Q: The site on ribosome maturation factor RimM from Candidatus Hepatoplasma crinochetorum mixes oily isoleucine, leucine and phenylalanine side chains with charged ones, across strands and loops. How can an antibody Fv cover the oily surface while giving the charges partners?

The target: MMQKQLVKKQNSLIWLGTIVNTHGLKGELRILSNSDDLNKSFKKGTKIFLEKNNVPLIVKNYRLHKNFVLIFFENIDTFEEALKLKNKKIYKEANLNIDEEFYLKDLINATVINDDQKSIGIVIDLLHQIAYESIIVKLFLNEKIINIPLVDEFFVDFDSKKHLVYVKVSEEFINESINE

The starting design: VH: QVQLTESGPGLVAPSQSLSITCTVSGFSLTDFAVHWVRQPPGKGLEWLVVILVDDNKVYNSALKSRLSISKDNSKSQVFLKMNSLQTDDTAMYYCARFIPDYYWGQGTTLTVSS VL: DIELTQSPATLSVTPGDSVSLSCRASQSVSFFLHWYQQKSHESPRLLIKYRYILASGIPSRFSGSGSGTDFTLSINSVETEDFGMYFCQQDASDPRTFGGGTKLEIK

A: It takes hydrophobic packing interleaved with salt bridges and hydrogen bonds. All structures and outcomes here are predictions from a structural model, unverified by measurement. H: and L: mark the binder's heavy and light chains, target residues have no prefix, and numbering is sequential along each chain.

Q: In round one, does H:Phe32Trp weaken binding? The phenylalanine, in CDR-H1, rests against Phe140.

A: Yes, predicted binding falls sharply. Tryptophan still lies against Phe140, so the contacts do not explain the loss; perhaps its larger ring fits poorly.

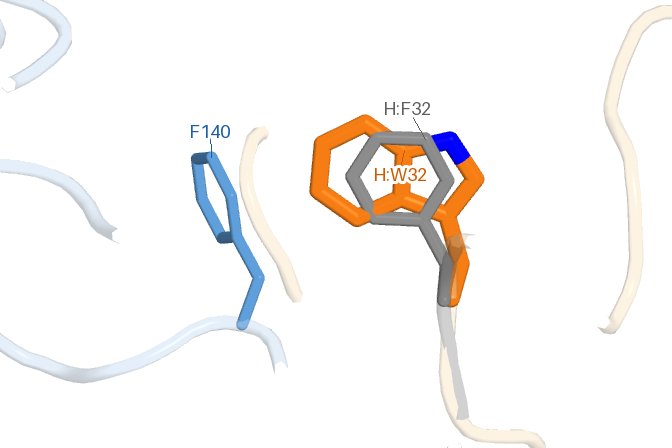
H:Phe32Trp beside Phe140, with the old side chain gray, the new one orange and the target blue. In every panel, a dashed line is a polar contact in that particular model; the text goes by what most predictions agree on, which may be fewer bonds.

Q: In CDR-H2, H:Leu52 touches Asn142 and Glu143, and H:Asp54 touches Leu141. In CDR-L2, L:Tyr50 covers Ile124 and hydrogen-bonds to Lys138. What do H:Leu52Phe, H:Asp54Asn and L:Tyr50Gly together do to affinity?

A: They greatly lower predicted affinity, and no reliable binding arrangement emerges. Losing the tyrosine's ring and hydroxyl could be costly, but that effect is not isolated.

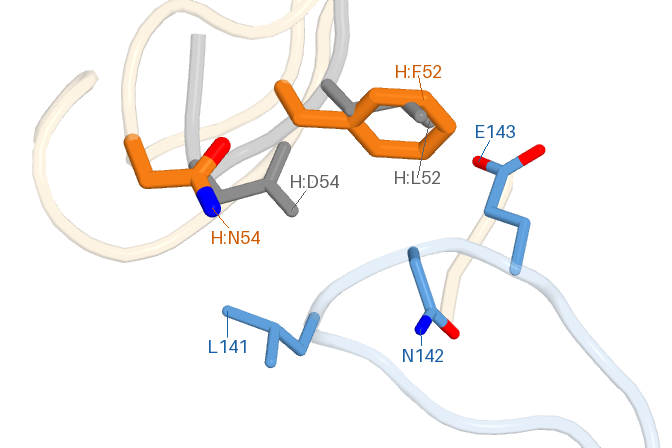
H:Leu52Phe and H:Asp54Asn, laid onto the earlier pose near Leu141, Asn142 and Glu143.

Q: How would you classify binding with L:Phe31His and L:Tyr50Asp? They replace that same tyrosine and a CDR-L1 phenylalanine spanning Ile124, Asp125 and Ile136.

A: Greatly decreased in the model, which cannot place the binder with confidence. Both replacements are more polar and may suit the isoleucines poorly.

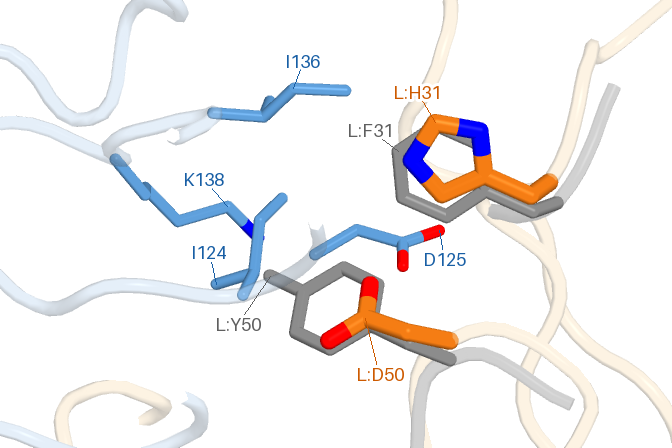
L:Phe31His and L:Tyr50Asp with Ile124, Asp125, Ile136 and Lys138.

Q: Would skipping H:Leu52Thr, L:Tyr50His and L:Arg51Tyr mean missing a better binder? This round revisits the leucine and tyrosine, and replaces an arginine salt-bridged to Asp125.

A: No, expected binding declines steeply, and the pose is uncertain. Tyrosine cannot supply arginine's positive charge, which is one possible cause among the three changes.

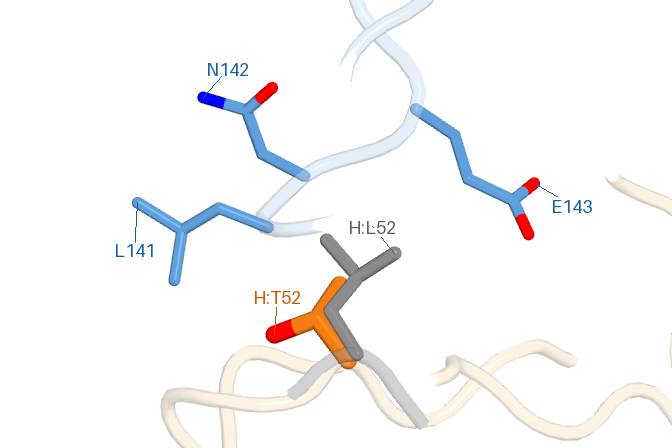
H:Leu52Thr, superimposed on the earlier pose beside Leu141, Asn142 and Glu143.

Q: Next to H:Leu52, H:Val53 touches Leu141 and shares a backbone hydrogen bond with it. Do H:Leu52Pro and H:Val53Leu weaken binding?

A: Yes, severely in the prediction, with no dependable pose. Proline might distort the backbone that makes this bond, or the larger leucine might crowd it.

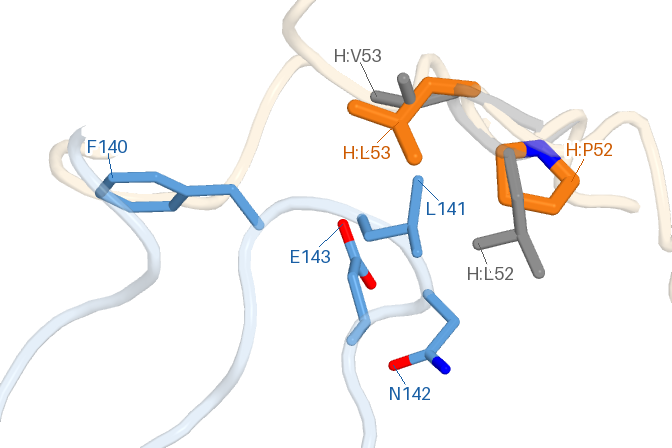
H:Leu52Pro and H:Val53Leu, laid onto the earlier pose along Phe140, Leu141, Asn142 and Glu143.

Q: Still on the starting design, H:Pro100 in CDR-H3 sits against Phe140. What does H:Pro100Gly do to affinity?

A: It raises predicted affinity and is carried forward in the best design so far. Glycine only grazes Ile122, while H:Phe98 gains a backbone hydrogen bond to Lys138 and L:Tyr50 loses its bond to that lysine. Removing proline's constraint probably lets the loop settle differently.

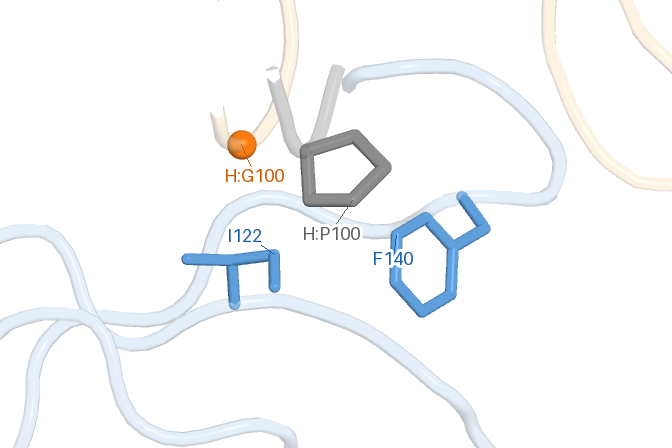
H:Pro100Gly with Ile122 and Phe140.

Q: In that design, neighbouring H:Ile99 contacts Ile122, Lys138 and Phe140. Is binding increased, decreased or unchanged by H:Ile99Val?

A: Decreased, the model says. Valine keeps those partners and adds Glu143, so the contacts offer no clear explanation.

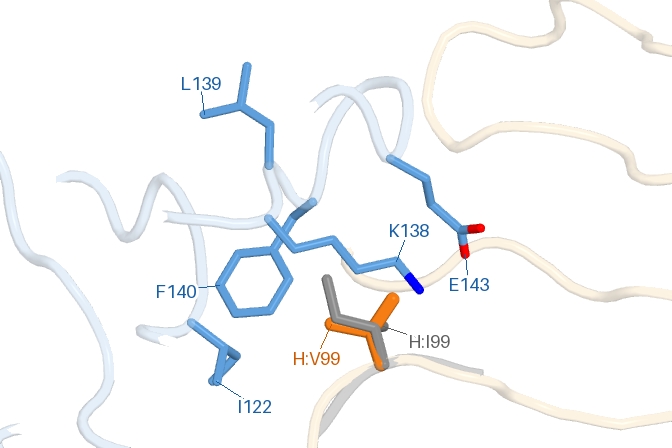
H:Ile99Val among Ile122, Lys138, Leu139, Phe140 and Glu143.

Q: L:Tyr50 now just leans on Ile124. Would I miss a better binder by leaving out L:Tyr50Trp?

A: No, predicted binding is far weaker, and the binder has no clear placement. An aromatic ring alone seems insufficient here; size and shape probably matter too.

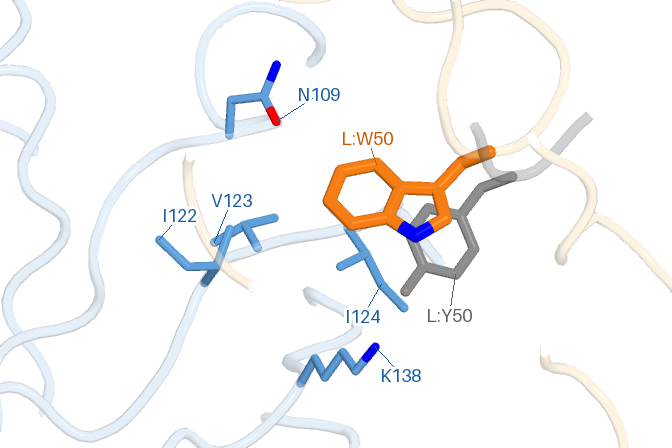
L:Tyr50Trp near Asn109, Ile122, Val123, Ile124 and Lys138.

Q: H:Asp54 touches Leu141, and H:Phe98 has its backbone bond to Lys138. Do H:Asp54Lys and H:Phe98Ile weaken binding?

A: Yes, the computed loss is large and the pose unresolved. Either the charge reversal or a beta-branched residue in CDR-H3 could be responsible.

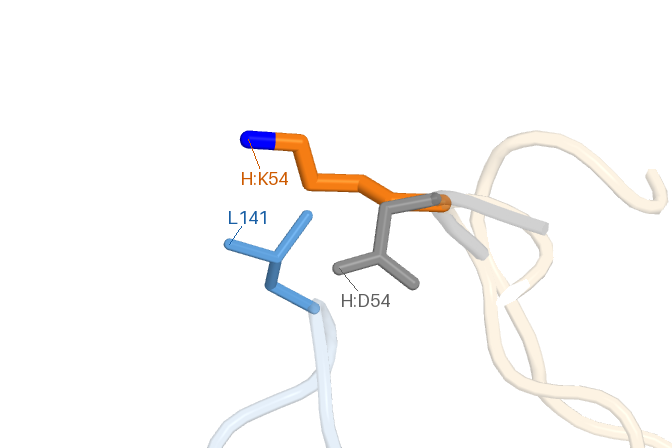
H:Asp54Lys, overlaid on the earlier pose next to Leu141.

Q: L:Tyr52 in CDR-L2 hydrogen-bonds to Asp125. What does L:Tyr52Gly do to affinity?

A: Nothing meaningful; predicted affinity holds steady, and the mutation is not kept. Glycine makes no lasting target contact, but L:Tyr50 regains its bond to Lys138, which may compensate.

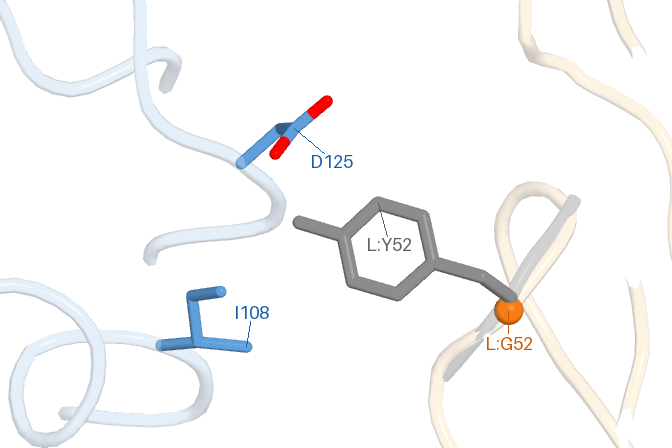
L:Tyr52Gly with Ile108 and Asp125.

Q: How would you classify L:Phe31Val, which replaces the ring lying over Ile124, Asp125 and Ile136?

A: Modelled binding is essentially unchanged, and phenylalanine stays. Valine merely brushes Asp125, suggesting that the ring's broad contact adds little.

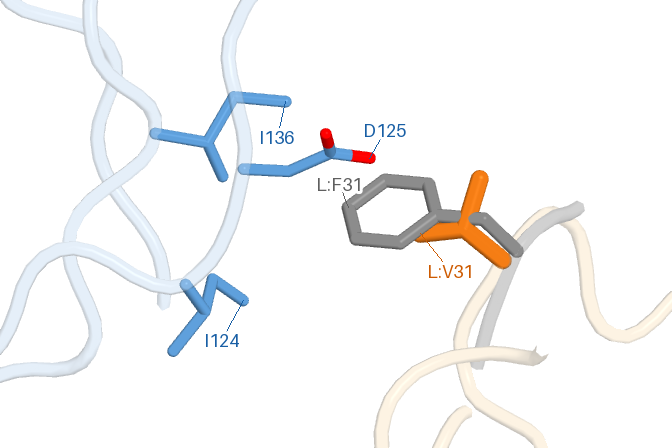
L:Phe31Val with Ile124, Asp125 and Ile136.

Q: H:Leu52Ala with L:Phe31Gln changes that ring and the leucine against Asn142 and Glu143. Would dropping this pair cost me a better binder?

A: No, predicted binding drops heavily, leaving no trustworthy pose. Alanine may be too small to support the heavy-chain contact, or polar glutamine may be unwelcome where valine is tolerated.

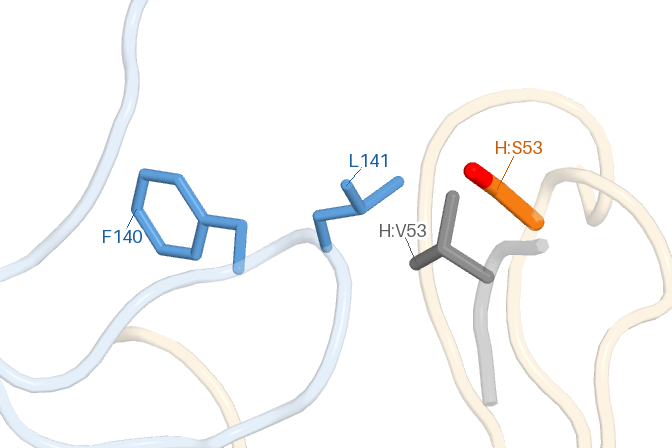
H:Val53Ser, laid onto the earlier pose beside Phe140 and Leu141.

Q: That pair is round thirteen. Round twelve, on the same design, combines H:His35Ser, H:Val53Ser and H:Phe98Val. The histidine hydrogen-bonds to Glu143, and the others make backbone bonds to Leu141 and Lys138. Does this combination weaken binding?

A: Yes, greatly in the model, which settles on no convincing arrangement. Serine may be too short to reach Glu143, though the other mutations could also disturb their loops.

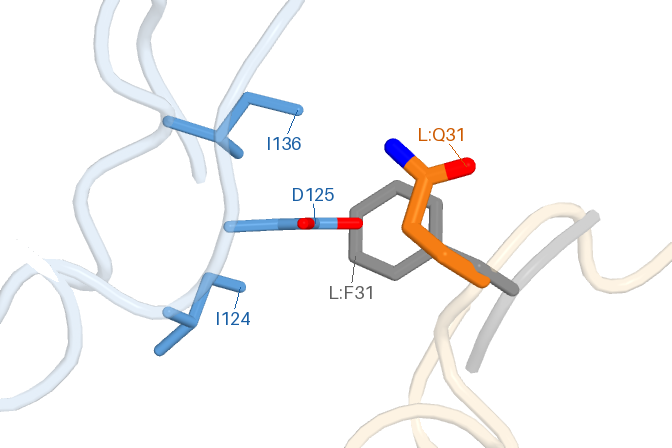
L:Phe31Gln, laid onto the earlier pose near Ile124, Asp125 and Ile136.

Q: What do H:Leu52Tyr and H:Phe98Leu do to affinity? The old residues meet Asn142 and Glu143, and Lys138, respectively.

A: Predicted affinity stays about level, so neither is adopted in this round. Tyrosine keeps both partners, H:Leu98 has no stable contact, and H:Ala33 loses touch with Glu143. The replacements may both be tolerated, or may offset each other.

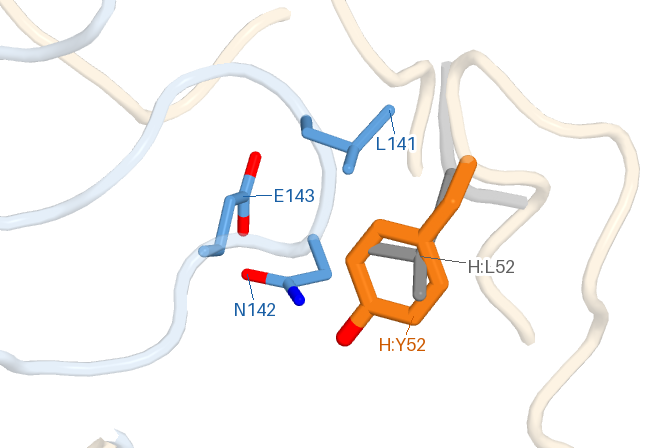
H:Leu52Tyr with Leu141, Asn142 and Glu143.

Q: How would you classify H:Val53Gly, H:Phe98Leu and H:Ile99Val together? The valine holds Leu141, the phenylalanine bonds to Lys138, and the isoleucine touches Ile122, Lys138 and Phe140.

A: Predicted binding is increased, and all three enter the best design so far. H:Gly53 preserves the backbone bond to Leu141, H:Leu98 skims Glu143, and H:Val99 meets Lys138 and Phe140, while H:Leu52 loses Glu143. Since H:Ile99Val alone is unfavorable, the gain presumably comes from its companions or from their combined fit.

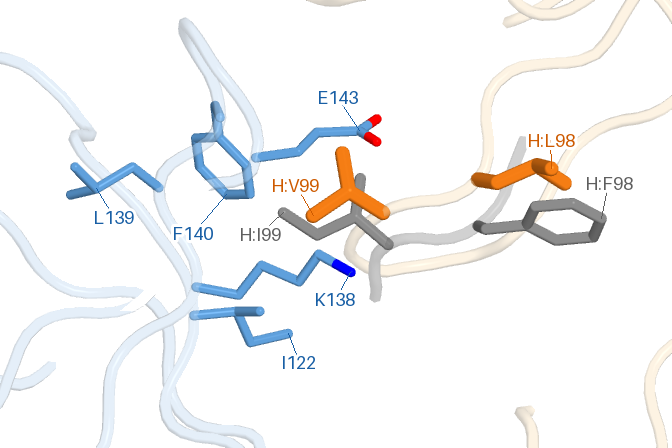
H:Ile99Val and H:Phe98Leu among Ile122, Lys138, Leu139, Phe140 and Glu143.

Q: H:Ala33 in CDR-H1 touches Glu143, and H:Leu52 now touches only Asn142. Would passing over H:Ala33Gly with H:Leu52Tyr mean missing a better binder?

A: Yes, the pair is expected to bind better, and both are kept. Glycine lightly touches Phe140 and Glu143, tyrosine covers Asn142 and Glu143, and H:Val99 gains contact with Glu143. Removing the methyl group may make room for the ring, though neither mutation is isolated.

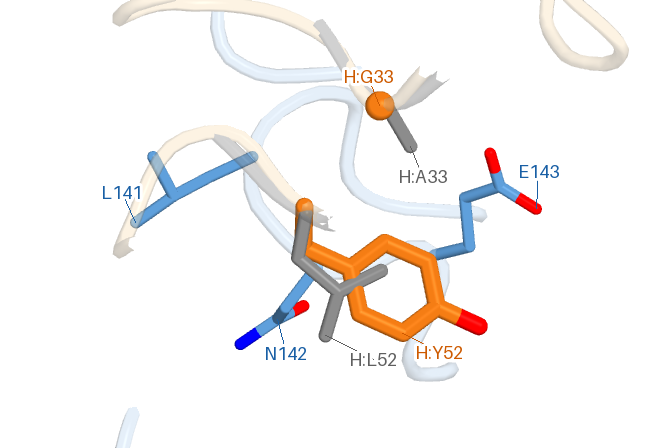
H:Ala33Gly and H:Leu52Tyr near Leu141, Asn142 and Glu143.

Q: Do H:Tyr52His, H:Asp54Ser and L:Arg96Gln weaken binding? They replace that new tyrosine, the aspartate against Leu141, and a CDR-L3 arginine that pairs with Glu143 while sitting near positive Lys138.

A: Yes, predicted binding is much weaker, and the pose shifts. Histidine keeps the tyrosine's partners and serine adds a backbone bond to Leu141, but glutamine makes no consistent contact. The lost salt bridge is a plausible, unisolated cause.

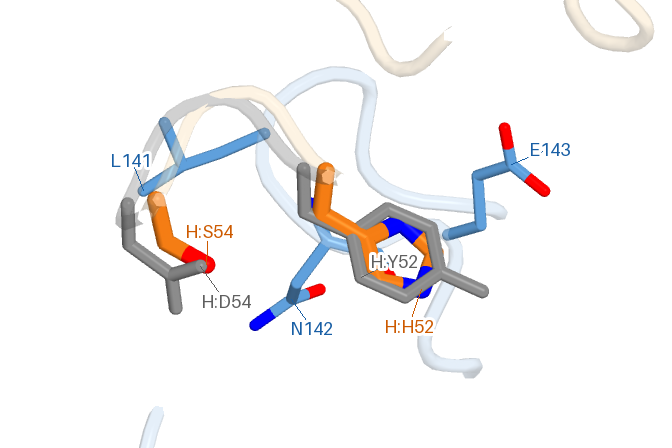
H:Tyr52His and H:Asp54Ser with Leu141, Asn142 and Glu143.

Q: Which design comes out best overall?

A: The one carrying H:Ala33Gly, H:Leu52Tyr, H:Val53Gly, H:Phe98Leu, H:Ile99Val and H:Pro100Gly, with the light chain unchanged. It is predicted to bind far better than the start, with a confidently modelled interface.

Its sequence: VH: QVQLTESGPGLVAPSQSLSITCTVSGFSLTDFGVHWVRQPPGKGLEWLVVIYGDDNKVYNSALKSRLSISKDNSKSQVFLKMNSLQTDDTAMYYCARLVGDYYWGQGTTLTVSS VL: DIELTQSPATLSVTPGDSVSLSCRASQSVSFFLHWYQQKSHESPRLLIKYRYILASGIPSRFSGSGSGTDFTLSINSVETEDFGMYFCQQDASDPRTFGGGTKLEIK

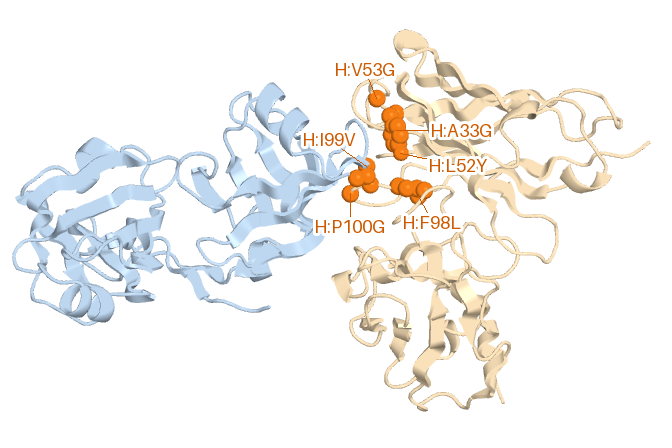
The final complex, with the target pale blue, the binder pale orange and side chains that differ from the start as orange spheres.

Q: What does this target want from a binder?

A: The predictions favor a close fit around Phe140 through Glu143: phenylalanine at H:32 against Phe140, backbone bonds from H:Asp31 and H:Gly53 to Leu141, and H:Tyr52 over Asn142 and Glu143. Glycine at H:100 helps by itself, whereas H:Gly33, H:Tyr52, H:Gly53, H:Leu98 and H:Val99 are supported only in combinations.

They also favor keeping partners for the charges: L:Arg51 for Asp125, L:Asp91 for Lys138, and L:Arg96 with H:His35 for Glu143, although none is tested alone. L:Tyr50, L:Phe32 and L:Ile53 cover Ile124, Ile145 and Ile108, while the rings of L:Phe31 and L:Tyr52 each appear dispensable.

They disfavor tryptophan at H:32 or L:50, the other combinations that replace L:Tyr50, and those that strip Asp125 of its salt bridge or Glu143 of a polar partner.